Side-chain choices in a nanobody designed against a DUF7907 protein

The target is a DUF7907 domain-containing protein from the fungal order Sordariales, or possibly one domain of that protein. Its site is a surface of strands and loops that combines aromatic and proline rings with polar side chains and exposed backbone.

Target sequence: MRLFLLLTATCDLALAGSSCVPTTSGSYGFRLVVNVTDPSRDLSPSINNLYLNLAHIGPAQNRAIAGPTPGPIFYQNGTSSMSGLSFTTLLTDGGTPPFPEGLTYAQERTDAKGSGIYVSAGSGAQAVKLTRLSNPYSYLTILSEVIGSSFIGCNSTIPYYGEERQFQVINWVTTTRNATGTHLVIPEGCVPLNLVPECAVLEALPPDAKSSHEWAQEVRCYEDVKGVSGWGTVGY

The binder is a nanobody of 115 residues, numbered sequentially along the chain and not by an antibody convention.

Starting sequence: QVQLVESGGGLVQAGGSLRLSCAASGFTVSDNLMYWYRQAPGKEREWVAAIWPDDDRTEYADSVKGRFTISRDNAKNTVYLQMNSLKPEDTAVYYCYVVLNVFYWGQGTQVTVSA

All structures and outcomes described here are computational predictions about the interface, and none has been measured.

In the starting model, target P59 lies against the binder's Y35, W47, A50 and E59, while target Q61 forms hydrogen bonds with binder Y35 and Y97. The binder's W52 and P53 meet target F99, and its CDR3 loop reaches across target T104, A106, Q107, Y118 and S120. Each variant is made from, and compared with, the best design so far, called the template.

The first variant combines D54S in CDR2 with V102L and F103V in CDR3. Binder D54 has no steady contact, V102 rests against target Q107, and F103 covers target T104, A106 and Y118. The variant is predicted to bind far worse, and no reliable binding orientation emerges. Valine probably cannot cover the patch that the phenyl ring spans, although the other substitutions may contribute.

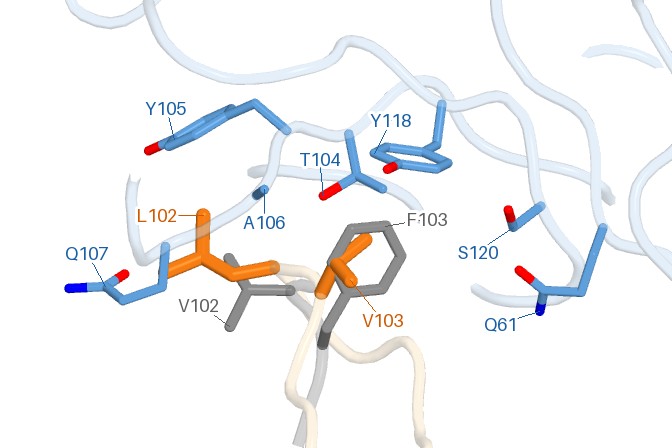
F103V and V102L near target T104, A106, Q107 and Y118, with old side chains in gray, new ones in orange and target residues in blue. The close-ups each come from a single predicted structure, whose polar contacts are dashed; some don't hold up in repeat predictions, and the text doesn't count them.

L33W and Y35M both alter CDR1. L33 touches target A121, while Y35 lies against target P59 and Q61, hydrogen bonding to the backbone of the former and to the latter as well. The pair is predicted to be severely damaging, leaving the nanobody's placement uncertain. Methionine has no hydroxyl to maintain those bonds, and tryptophan may be too bulky for position 33.

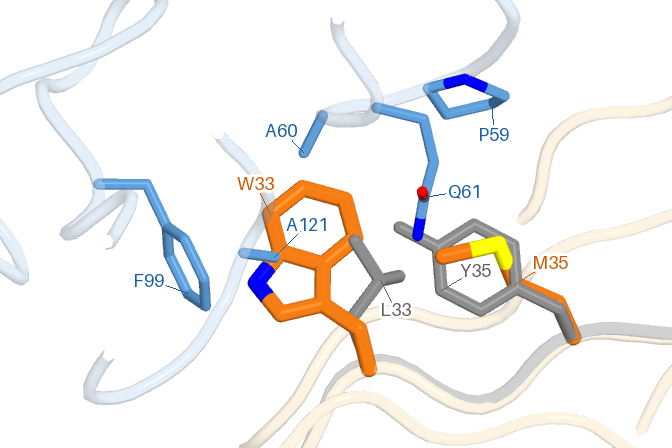
L33W and Y35M, laid onto the template's pose, near target P59, Q61 and A121.

Y35L replaces the same tyrosine beside target P59 and Q61, and V99M replaces a CDR3 valine that contacts target S120. This is a much poorer predicted binder, with no dependable model of the complex. Leucine is hydrophobic but cannot hydrogen bond through its side chain, and the longer methionine may crowd the target strand.

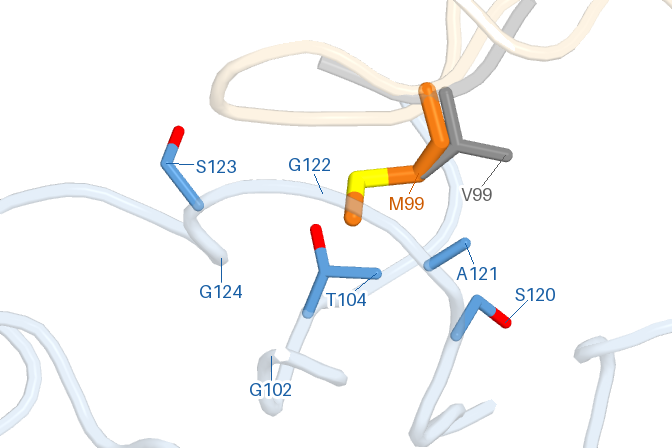
V99M near target T104, S120 and A121.

The next variant carries L33K and L100A. L33 meets target A121, whereas L100, in CDR3, only grazes the target loop from G122 to G124. Together the substitutions are expected to reduce affinity sharply, and the model finds no convincing arrangement. A plausible cost is placing a charged lysine against the nonpolar methyl group of A121.

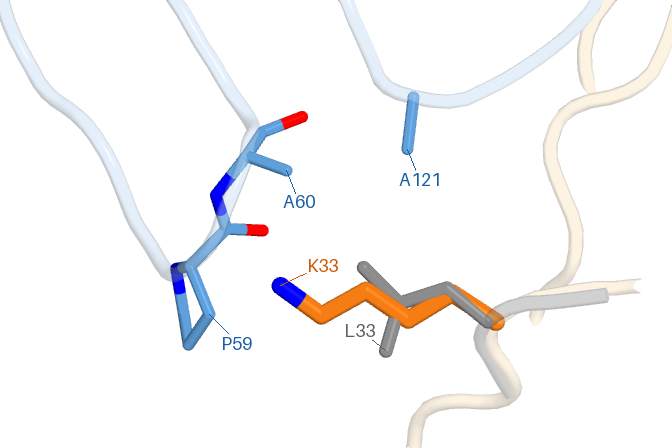
L33K, laid onto the template's pose, near target P59, A60 and A121.

Three substitutions come together in Y35F, R57Y and F103Y. Y35 bonds to target P59 and Q61, R57 in CDR2 brushes target T96, and F103 lies over target T104, A106 and Y118. The modelled interface deteriorates greatly, and the orientation becomes unreliable. Even similar rings can differ in an important way: position 35 gives up a bonded hydroxyl, while position 103 gains one that may lack a partner. Neither effect can be separated from that of R57Y.

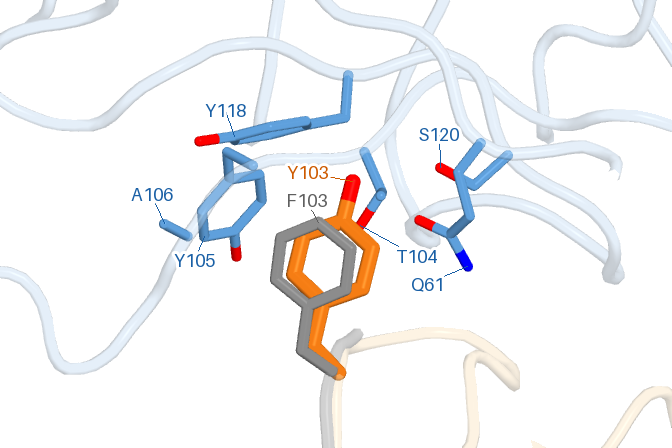
F103Y, laid onto the template's pose, near target T104, A106 and Y118.

L33F, A50N and V99E alter one residue in each CDR, at positions that contact target A121, P59 and S120, respectively. Predicted binding is far weaker, with no trustworthy placement. Asparagine puts a larger, polar group against a proline ring, and glutamate may bury an unpaired charge. The result does not reveal what the phenylalanine contributes.

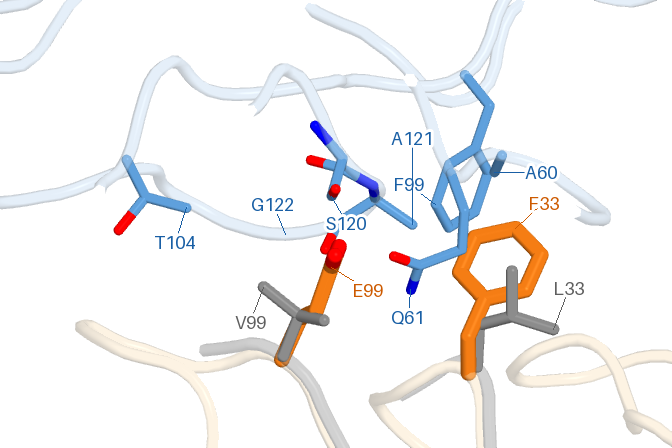
V99E and L33F, laid onto the template's pose, near target F99, S120 and A121.

P53E replaces a CDR2 proline that sits against target F99, and L100I changes the leucine at the edge of target G122 to G124. The combination is predicted to be highly damaging, and the complex is again poorly defined. Proline both restrains a loop and offers a nonpolar surface to an aromatic ring, so a flexible, charged glutamate could be costly in two ways.

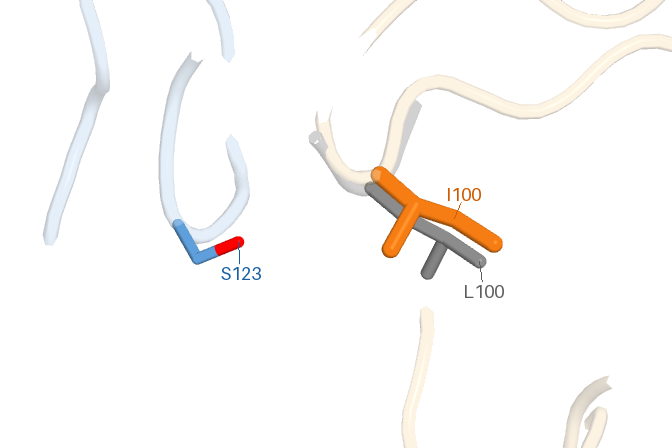
L100I near target S123.

D54G removes a side chain with no stable target contact, and V102H replaces the valine beside target Q107. This variant is predicted to bind better and becomes the template. H102 keeps the contact with Q107 and adds a hydrogen bond, suggesting that a polar group suits this neighbor. G54 has no steady contact either, though it might ease the CDR2 turn.

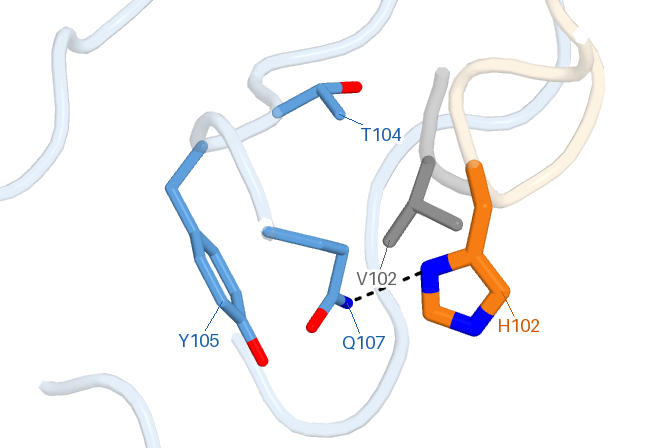
V102H near target T104, Y105 and Q107.

On this template, W52Y reduces the ring that meets target F99, and V99S replaces the valine against target S120. The modelled interface improves greatly, and both substitutions are carried forward. Binder S99 forms hydrogen bonds to target Q61 and the backbone of target A121, and binder Y97 sits closely against Q61. Y52 makes only light contact with target P59 and F99. Serine is therefore the likelier source of the gain, though it is not tested alone. A small hydroxyl seems to fit where methionine and glutamate may not.

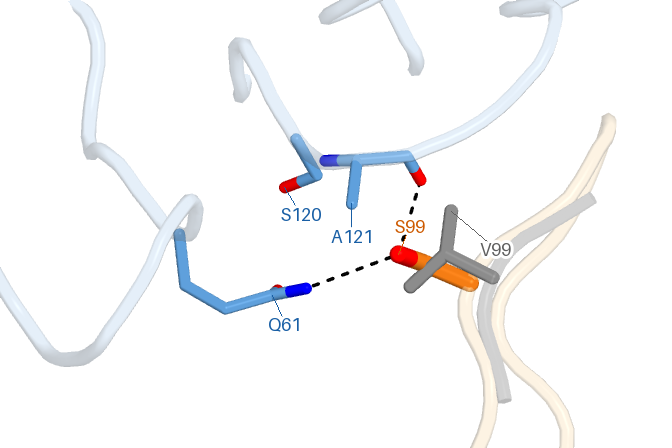
V99S near target Q61, S120 and A121.

P53E is next paired with L100Q. In the template, P53 contacts target F99, and the backbone of L100 now hydrogen bonds to that of target G124. The variant is expected to have much lower affinity. Q100 preserves the backbone bond, but E53 leaves F99 and only skims target K210. Both variants containing P53E fare badly, which points to the loss of the proline as the likely cause.

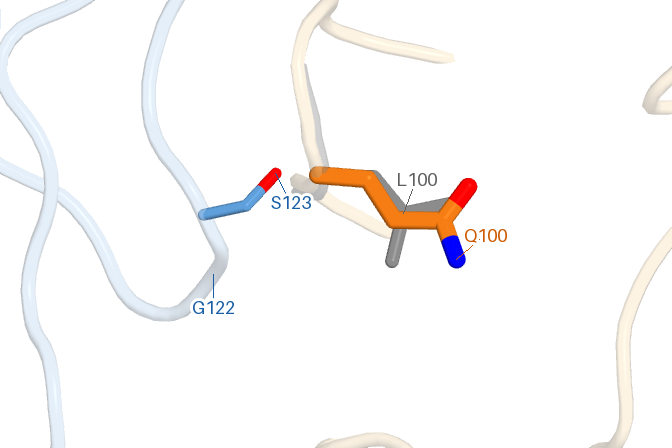
L100Q near target G122 and S123.

Y35F and A50I change two residues that adjoin target P59, one of which, Y35, also bonds to target Q61. They yield a far poorer predicted binder whose orientation cannot be established. The missing hydroxyl is again a suspect, and isoleucine may be too large for the space alanine occupies beside the proline.

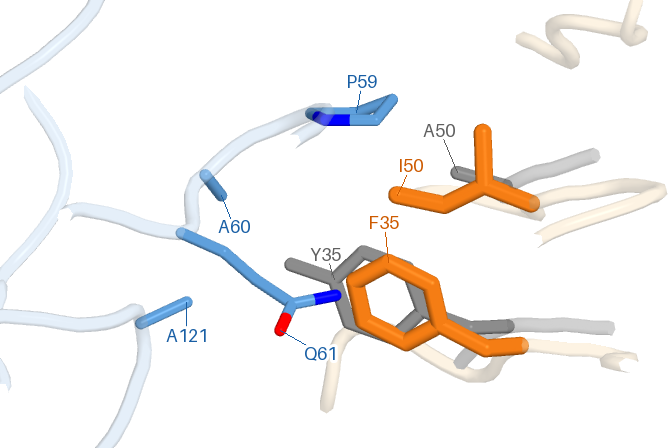
Y35F and A50I near target P59, A60 and Q61.

Another variant combines Y35L with Y97H and N101F in CDR3. Both tyrosines bond to target Q61, while N101 lightly touches target T104 and S123 to A125. It is predicted to bind much worse. L35 and H97 retain only slight contact with Q61, and F101 finds no steady partner. The nanobody shifts, forming new hydrogen bonds from its D31 backbone to that of target S123 and from its Y37 to Q61, but losing contacts with target P59, F99 and P159. The two tyrosines probably help fix its position.

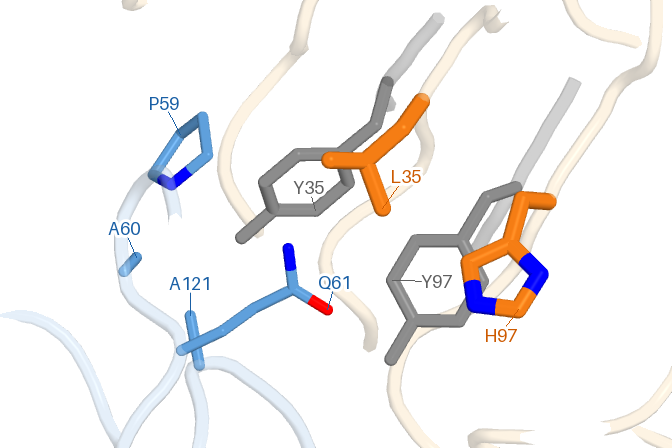
Y35L and Y97H near target P59 and Q61.

L33F returns, now with L100T and H102T. L33 touches target A121, L100 bonds through its backbone to target G124, and H102 at this stage simply rests against target Q107. The set is predicted to be advantageous and gives the new template. F33 spans target A60, F99 and A121, T100 makes backbone-to-backbone bonds with both S123 and G124, and T102 stays against Q107. Broader nonpolar contact and closer backbone pairing could each explain the gain. The earlier loss with L33F may thus have come from A50N or V99E, or from the different template.

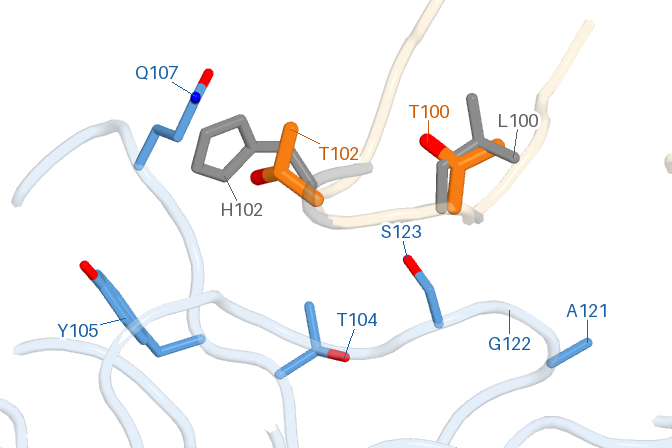
L100T and H102T near target Q107, G122 and S123.

Y97T and F103M replace two CDR3 rings. Y97 bonds to and lies against target Q61, and F103 covers target T104, Y105, A106 and Y118. The modelled interface deteriorates markedly. T97 has no lasting contact, M103 only brushes Q61, and the bond from binder S99 to Q61 disappears. New contacts, including a salt bridge from binder R45 to target E108, do not compensate. Threonine appears too short to reach Q61, and methionine lacks the flat face that seems to suit the Y118 patch.

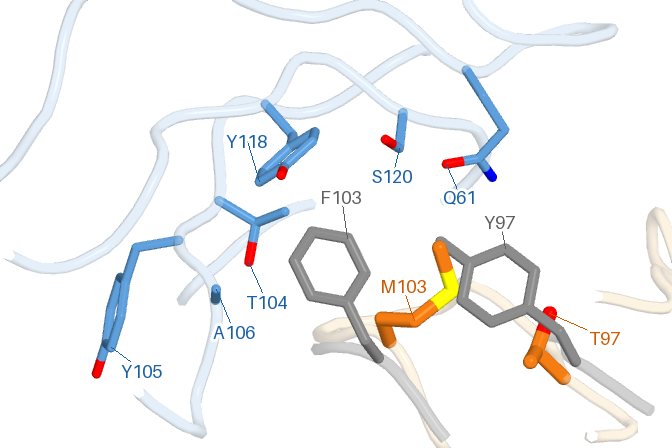
F103M and Y97T near target Q61, T104, A106 and Y118.

F33Y adds a hydroxyl to the ring that spans target A60, F99 and A121, while Y35L removes the tyrosine bonded to target P59 and Q61. The pair is expected to reduce affinity greatly, and no credible orientation is found. Since every variant with Y35L has fared badly, this says little about tyrosine at position 33.

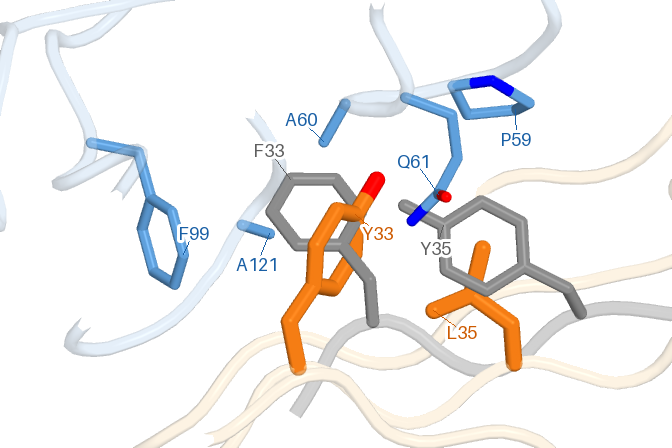
F33Y and Y35L near target P59, Q61, F99 and A121.

Y35W enlarges the ring beside target P59 and Q61, and R57I replaces an arginine that now hydrogen bonds to the backbone of target T96. The result is a much poorer predicted binder. W35 keeps the bond to the P59 backbone and contacts target A60, Q61 and A121, but does not bond to Q61. Binder S99 also loses its bond to Q61, binder P53 parts from target F99, and I57 has no steady contact. The larger ring may disturb the network around Q61, although losing the T96 bond could matter too.

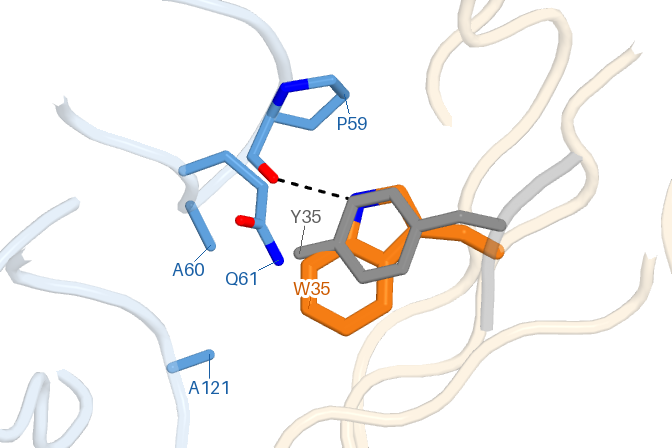
Y35W near target P59, A60, Q61 and A121.

The best design overall carries L33F, W52Y, D54G, V99S, L100T and V102T. It is predicted to bind far better than the starting nanobody, and its interface is modelled with confidence.

Final sequence: QVQLVESGGGLVQAGGSLRLSCAASGFTVSDNFMYWYRQAPGKEREWVAAIYPGDDRTEYADSVKGRFTISRDNAKNTVYLQMNSLKPEDTAVYYCYVSTNTFYWGQGTQVTVSA

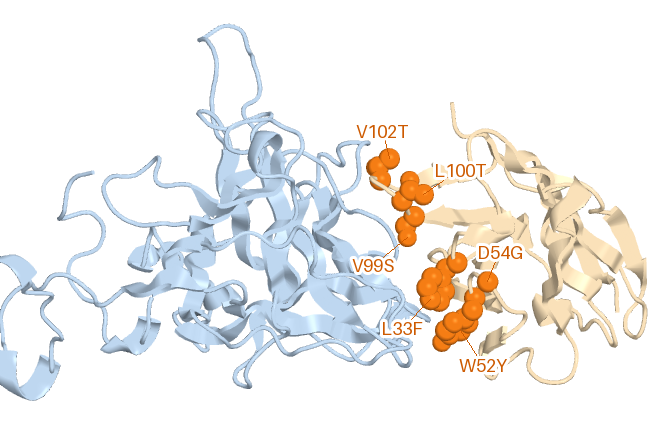
The whole final complex, with the target in pale blue, the binder in pale orange and side chains that differ from the start as orange spheres.

The predictions favor a binder that surrounds target Q61 with hydroxyl groups, from tyrosines at 35 and 97 and a small serine at 99. Y35 also bonds to the backbone of target P59, whose ring lies against binder W47, E59 and a compact A50. Target F99 is met by binder F33, Y52 and P53, and the patch from target T104 to A106 and Y118 by phenylalanine at 103. Toward the edges, the favored design pairs the backbone of T100 with target S123 and G124, bonds R57 to the backbone of target T96, and places a polar threonine at 102 beside target Q107, where histidine also appears acceptable.

The predictions most consistently disfavor replacing binder Y35, even with another aromatic residue. They also argue against replacing Y97 or F103, enlarging positions 50 or 99, and introducing charge at 33, 53 or 99. Because every variant combines substitutions, these preferences are inferred from recurring patterns and not from isolated changes.